Biochemist: What surface does this 71-residue minibinder cover on its target, the ribosomal silencing factor RsfS from the Terrabacteria group?

The target is: MTSREKALAIARAAEAKKAADVVILDMEGLTLIADYFVICHGQNPIHVRAIADGVEEDLAEQGQMPSHREGYDAARWVLLDFDDVVLHVFLAAEREYYALERLWGDARRLELESLPGS

The starting binder is: MTDEEIEELIEEGKKDPEFREMYERIVAPPKEEFPYARLYSLVSLILSFFIKKYGTENVEEFEKDLMKYLQ

Co-folded model of the target and the binder:
């Protein structure tokens, strides 16, 4: 599974759990942390945990396990580190406060289109 | 890059109001609350500034030094 394929799979899994405003950032050439960041938010802590659970379960079915998981219990900013792709699941207020997408504003965005129309 | 050189670079970056605002937001919570998210965000911010100043040639070595410094 390529890094790009993994990022898309993570984003689709988050969308399946109704994550809001799912964004994929191409971090290649910007950092060694990961090739892609996936960013989204939930409306409340229960929803944030459900998004994180859904992504972890779907990726596990594809043989992909996170090397790090952080912030799950508080559910304000959950990080799932899949090595070459890092997922950030925010509580909506926390996403707005940190505004980290400005920090990564130089990164190219991948479009999460389910179908191109063919 | 030495710790002192990294500290000087960070202080230079803080002269830009946008960099300073982001830096202060990232470090404001207790470090133990989300140590990886904090680390990755700080690395991203400081590395972006390094690239603007010096280009990409030595970015990999700098990032390794920076991660050690921030931990």
């Amino acid at each position: 599974m390529t890094s790009r394929e993994k990022a898309l799979a993570i984003a689709r899994a988050a969308e399946a759990k109704k994550a809001a405003d799912v964004v994929i950032l191409d971090m290649e050439g910007l950092t060694l942390i990961a090739d892609y960041f996936v960013i989204c938010h939930g409306q409340n802590p229960i929803h944030v945990r459900a998004i994180a659970d859904g992504v972890e379960e779907d990726l596990a079915e594809q043989g992909q396990m996170p090397s790090h998981r952080e912030g799950y219990d508080a559910a304000r900013w959950v990080l799932l580190d899949f090595d070459d792709v890092v997922l950030h699941v925010f509580l909506a207020a926390e996403r707005e406060y940190y505004a980290l997408e400005r920090l990564w504003g130089d990164a190219r965005r991948l479009e999460l289109e389910s179908l191109p129309g063919s | 890059m030495t710790d002192e050189e990294i500290e000087e670079l960070i202080e230079e970056g803080k002269k830009d109001p946008e960099f300073r605002e982001m830096y202060e937001r990232i470090v404001a919570p207790p470090k133990e609350e989300f140590p990886y998210a904090r680390l990755y965000s700080l690395v991203s911010l400081i590395l972006s500034f390094f690239i603007k100043k010096y280009g990409t040639e030595n970015v990999e070595e700098f990032e390794k030094d920076l991660m050690k410094y921030l931990q």

Structural biologist: It covers the target's T31 to I33 loop, a strand surface bearing H68, E70, W77, L79 and D81, and a largely helical stretch from Y97 to W104. All the structures and binding outcomes here come from computation, and none is measured.

Biochemist: Call the best design at each step the parent. Assume S44G is introduced into the binder. Is binding predicted to drop?

Structural biologist: No, it's predicted to rise, and this becomes the parent. In helix 3, S44 rests against target L103 and W104 and hydrogen-bonds to W104, whereas glycine only grazes them. Binder Y36 also loses its packing against target E70, and binder R25 comes near the like-charged target R102. Those contacts don't explain the gain, though space at position 44 may be tight.

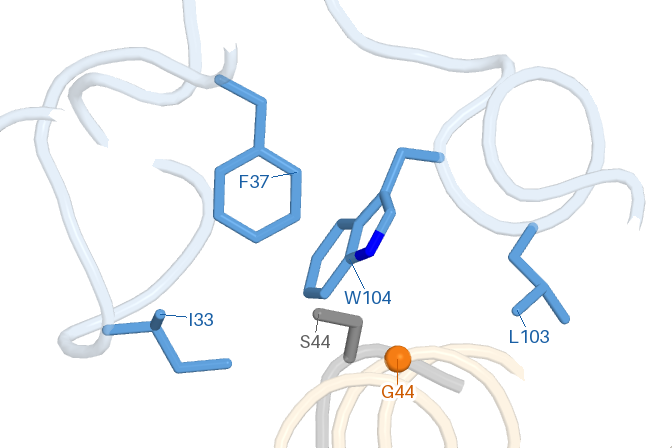
S44G is shown with the old side chain in gray, the new residue in orange, and target I33, F37, L103 and W104 in blue. Dashes in these pictures mark polar contacts in a single prediction; some don't hold up in repeat predictions, and the text doesn't count them.

Biochemist: Does G44A favour or disfavour binding?

Structural biologist: It disfavours predicted binding, so glycine stays. Alanine restores packing against target L103 and W104, yet trails glycine as serine does. I infer that even a methyl group hinders the helix's close approach.

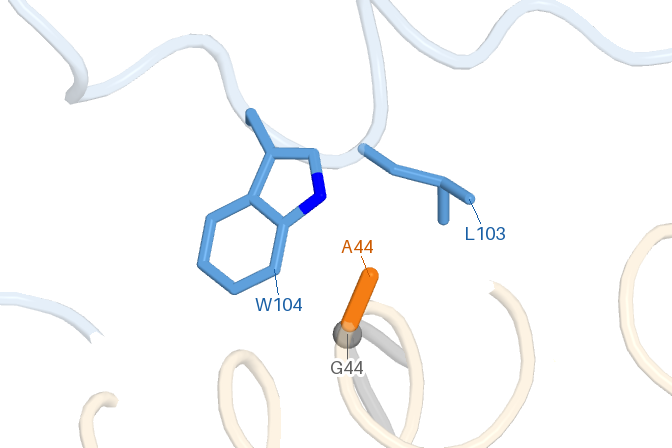
G44A is shown beside target L103 and W104.

Biochemist: Say we make R25K+E63A. Gain, loss, or no real change?

Structural biologist: A large predicted loss, and the parent stands. In helix 2, R25 lies against target Y97 and hydrogen-bonds to its backbone. In helix 4, E63 contacts target T31 and L32, hydrogen-bonding to T31 and the L32 backbone. Alanine cannot make those side-chain bonds, but the variant has no reliable modelled placement, and neither change can be blamed alone.

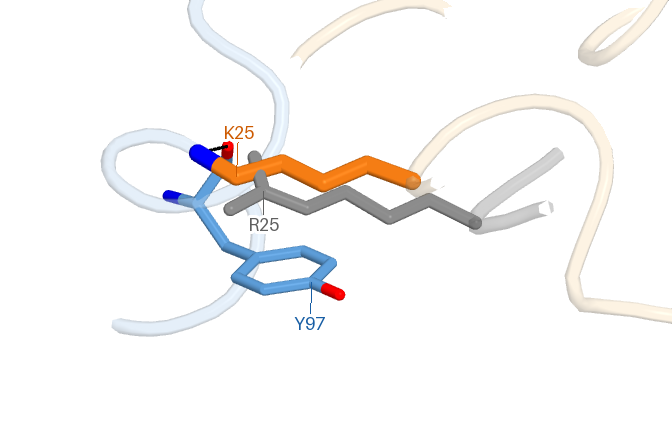
R25K is shown beside target Y97.

Biochemist: With E18N, is binding predicted to drop?

Structural biologist: No, it's predicted to stay level, and E18 is retained. This helix 2 glutamate forms a salt bridge with target R102, while asparagine finds no lasting partner. The bridge seems to contribute little.

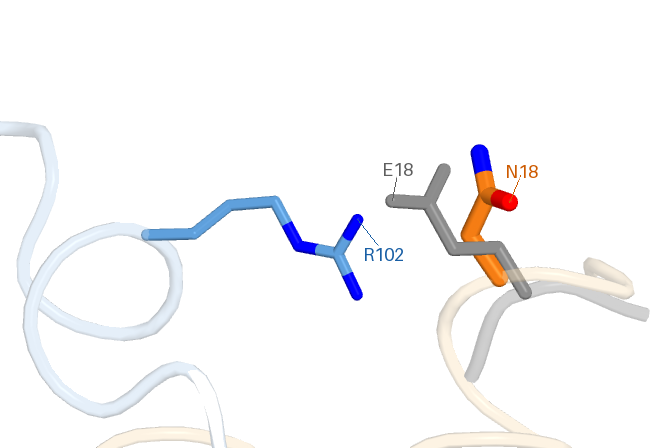
E18N is shown beside target R102.

Biochemist: Comment on whether L45Y favours or disfavours binding.

Structural biologist: It strongly disfavours predicted binding, so leucine stays. L45, in helix 3, only brushes target L103. Tyrosine presses against it, but binder M22 loses its own contact there, suggesting that the larger ring disturbs the neighbouring fit.

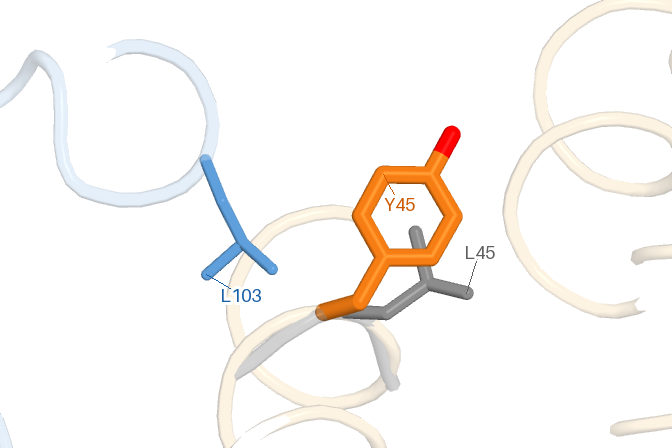
L45Y is shown beside target L103.

Biochemist: Say the next step is S41I. Gain, loss, or no real change?

Structural biologist: A predicted loss, so serine stays. S41, also in helix 3, skims target W77, L100 and L103. Isoleucine packs against them, yet binder M22 again loses contact with L103. Added bulk here may cost more than the hydrophobic contact repays.

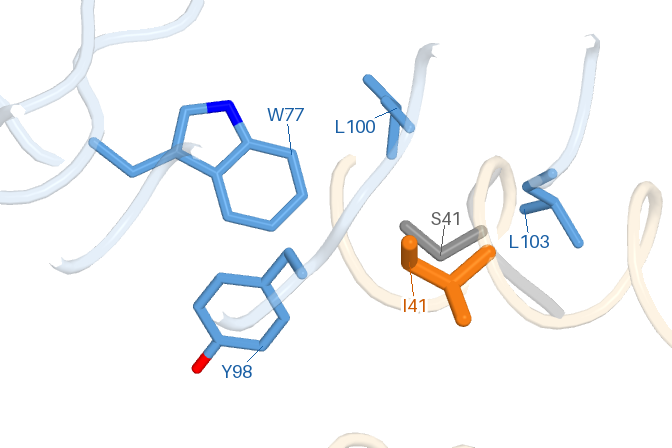
S41I is shown among target W77, Y98, L100 and L103.

Biochemist: Assume Y36R goes in. Is binding expected to drop?

Structural biologist: No, it's predicted to rise greatly, giving a new parent. At this helix 3 position, arginine keeps tyrosine's packing against target H68 and L79 and its backbone hydrogen bond to E70. It also reaches target D81 and forms a salt bridge. The long side chain probably suits this patch by lying along the strands while bringing a positive charge to the acid.

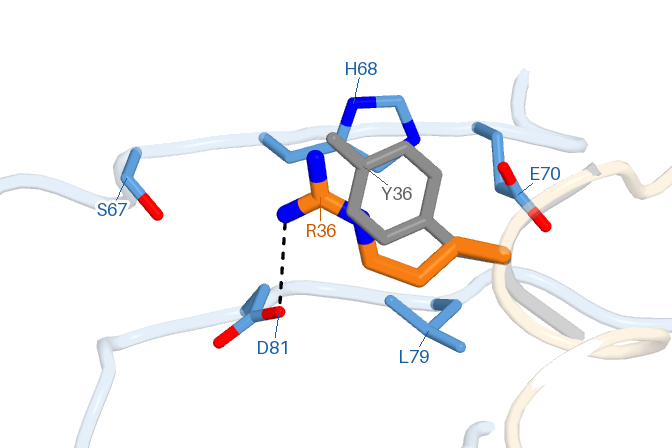
Y36R is shown with target H68, E70, L79 and D81.

Biochemist: Does I26Y+P29I favour or disfavour binding?

Structural biologist: It favours predicted binding, and both changes join the parent. In helix 2, I26 hardly reaches target L103, whereas tyrosine packs against L103 and Y98 and hydrogen-bonds to the Y98 backbone. In the following loop, P29 grazes target Y98, whereas isoleucine settles against Y98 and W77. Binder F34 and P35 lose their packing with target W77 and E70, respectively. Both changes plausibly improve coverage of the aromatic patch, but this step cannot divide the credit.

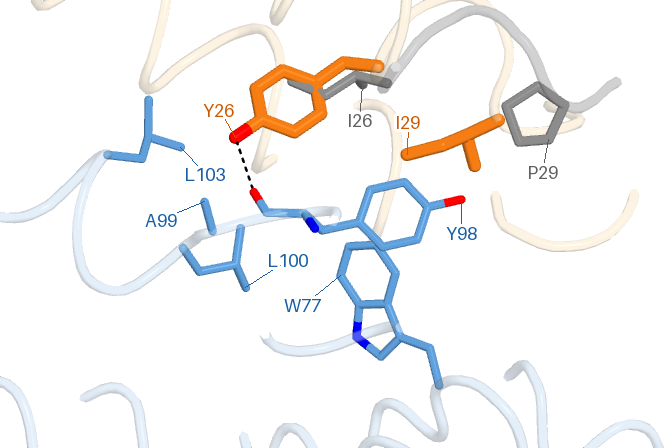
I26Y+P29I is shown with target W77, Y98, L100 and L103.

Biochemist: Say we introduce K64M. Gain, loss, or no real change?

Structural biologist: No real change is predicted, and lysine stays. Either side chain in helix 4 lies against target L32, so the charge appears unimportant.

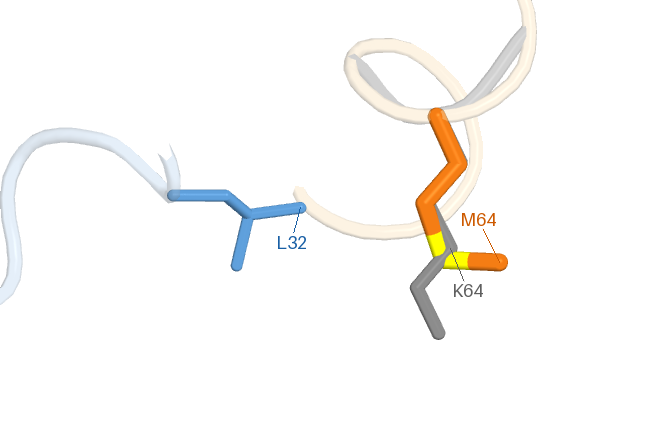
K64M is shown beside target L32.

Biochemist: Assume Y26M+K64M is introduced. Is binding predicted to drop?

Structural biologist: Yes, it's predicted to drop, so the parent stands. M64 still contacts target L32. M26 keeps contact with target L103 but loses tyrosine's packing and hydrogen bond with Y98. Since K64M alone is about neutral, Y26M is the likely cause.

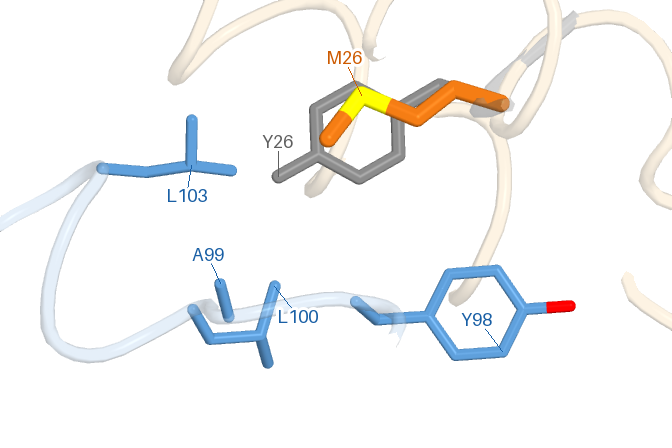
Y26M is shown with target Y98, A99, L100 and L103.

Biochemist: Would Y40N+S41L favour or disfavour binding?

Structural biologist: It strongly disfavours predicted binding, and neither change is kept. In helix 3, N40 still touches target I33 but lacks tyrosine's hydrogen bond to D81. L41 replaces serine's light contacts with packing against target W77, Y98 and L100. The lost bond could matter, as could bulk at 41, echoing S41I, but their effects aren't separated.

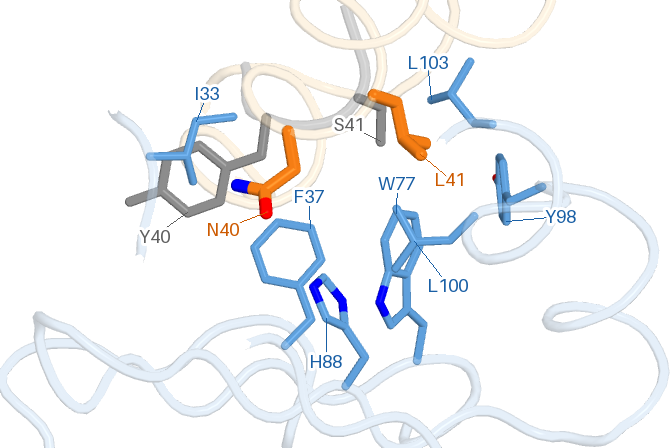
Y40N+S41L is shown with target I33, W77, Y98 and L100.

Biochemist: And K64L: gain, loss, or no real change?

Structural biologist: No real change in predicted binding, so the parent stands. Leucine meets target L32, presumably doing the job of lysine's hydrocarbon stem.

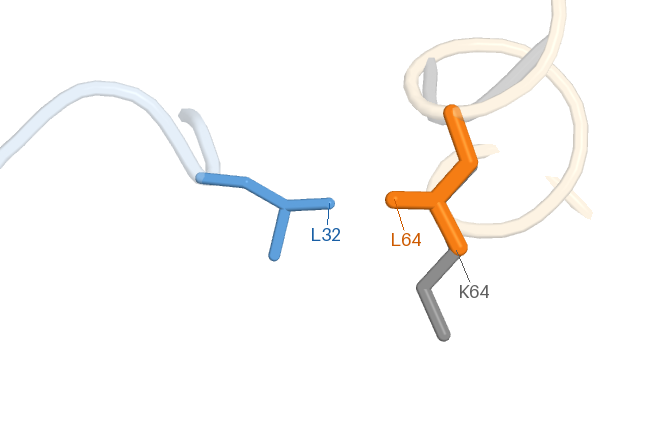
K64L is shown beside target L32.

Biochemist: Assume K64Y instead. Is binding predicted to drop?

Structural biologist: No, it's predicted to stay level, and lysine remains. Tyrosine makes only glancing contact with target L32, suggesting that even lysine's packing there counts for little.

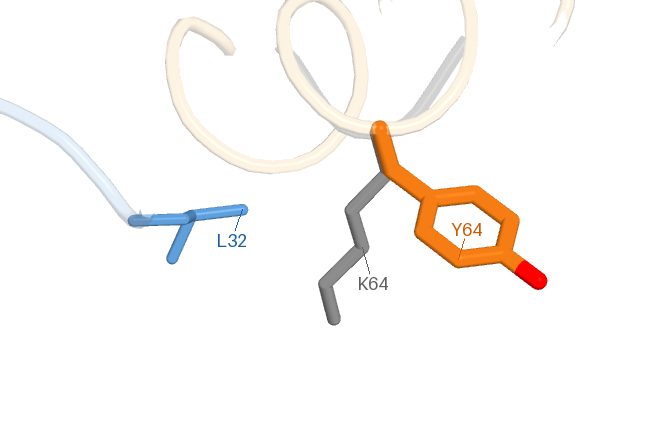
K64Y is shown beside target L32.

Biochemist: Comment on whether Y26W favours or disfavours binding.

Structural biologist: It strongly disfavours predicted binding, so tyrosine stays. Tryptophan still contacts target Y98 and L103 but loses the hydrogen bond to the Y98 backbone. Binder I29 and L45 also lose their packing with target W77 and L103, respectively. Taken with methionine, this suggests that tyrosine's shape and hydroxyl suit the site.

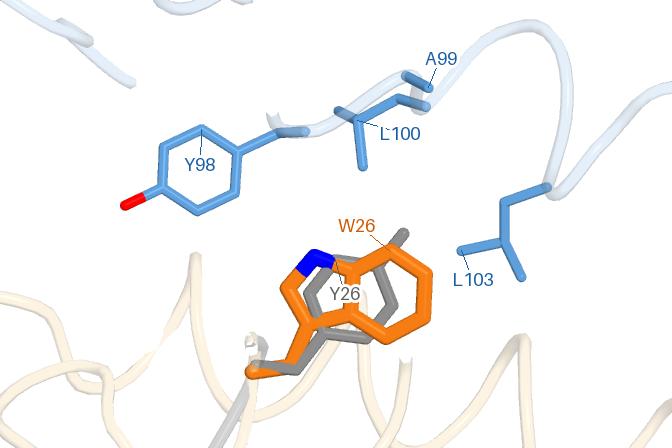
Y26W is shown with target Y98, A99, L100 and L103.

Biochemist: Say we engineer in E33R. Gain, loss, or no real change?

Structural biologist: No real change is predicted, and glutamate stays. Either residue at this loop position scarcely meets target E70, which may be why reversing the charge does so little.

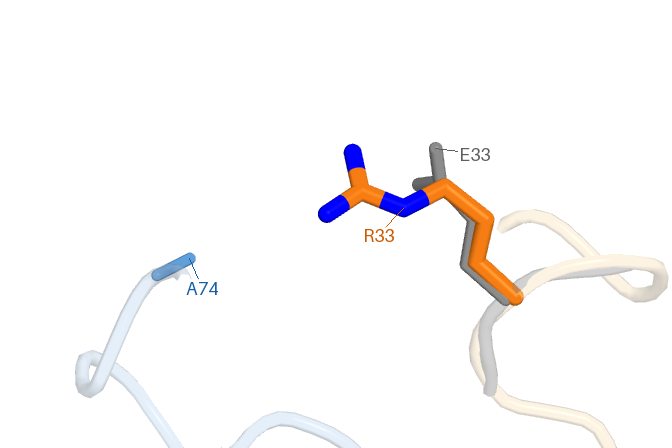
E33R is shown beside target A74.

Biochemist: With I29V+L45V, is binding predicted to drop?

Structural biologist: No, it's predicted to stay level, and the parent stands. V29 keeps target Y98 but loses W77, while V45 makes lighter contact than leucine with target L103. Binder M22 and P35 regain packing with target L103 and E70, respectively, perhaps compensating.

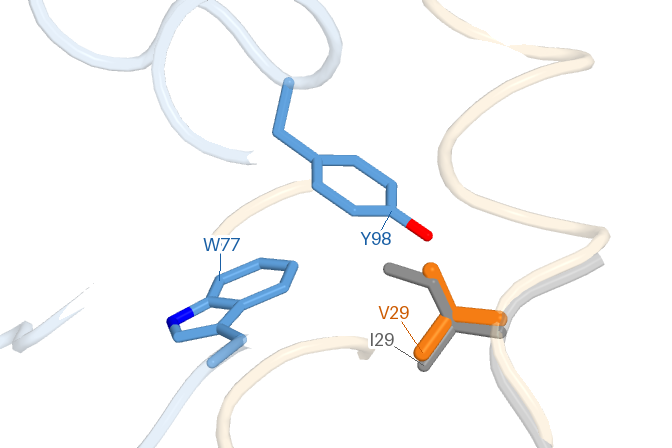
I29V is shown beside target W77 and Y98.

Biochemist: Which design ranks best overall?

Structural biologist: The one carrying I26Y+P29I+Y36R+S44G. It is predicted to bind far better than the start, with a confidently modelled interface.

Its sequence is: MTDEEIEELIEEGKKDPEFREMYERYVAIPKEEFPRARLYSLVGLILSFFIKKYGTENVEEFEKDLMKYLQ

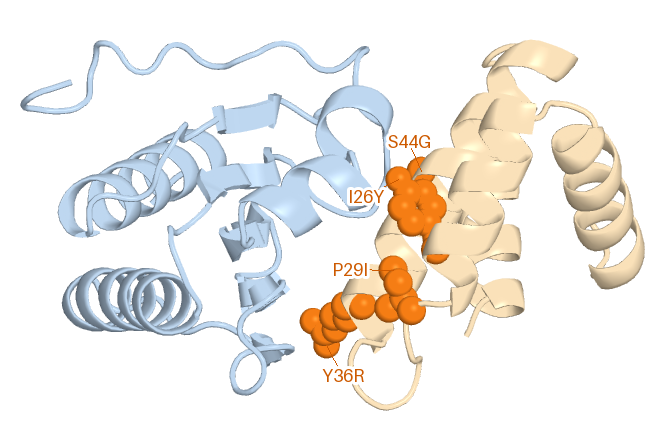
The whole final complex is shown with the target in pale blue, the binder in pale orange and the side chains that differ from the start as orange spheres.

Biochemist: So what does this target want from a binder?

Structural biologist: The predictions favour arginine at binder position 36 to pair with target D81, tyrosine at 26 to bond with the target's Y98 backbone, and glycine at 44 facing target L103 and W104. Aliphatic residues suit 29 and 45, with valines tolerated together. They also favour keeping binder R25, Y40 and E63, which hydrogen-bond to the target's helix, strand and loop, respectively, although the evidence for each comes only from paired changes. Binder positions 18, 33 and 64 look permissive. The things to avoid are side chains at 44, bulky replacements for S41, tyrosine at 45, and methionine or tryptophan at 26. Around target L103, extra packing alone does not mean better predicted binding.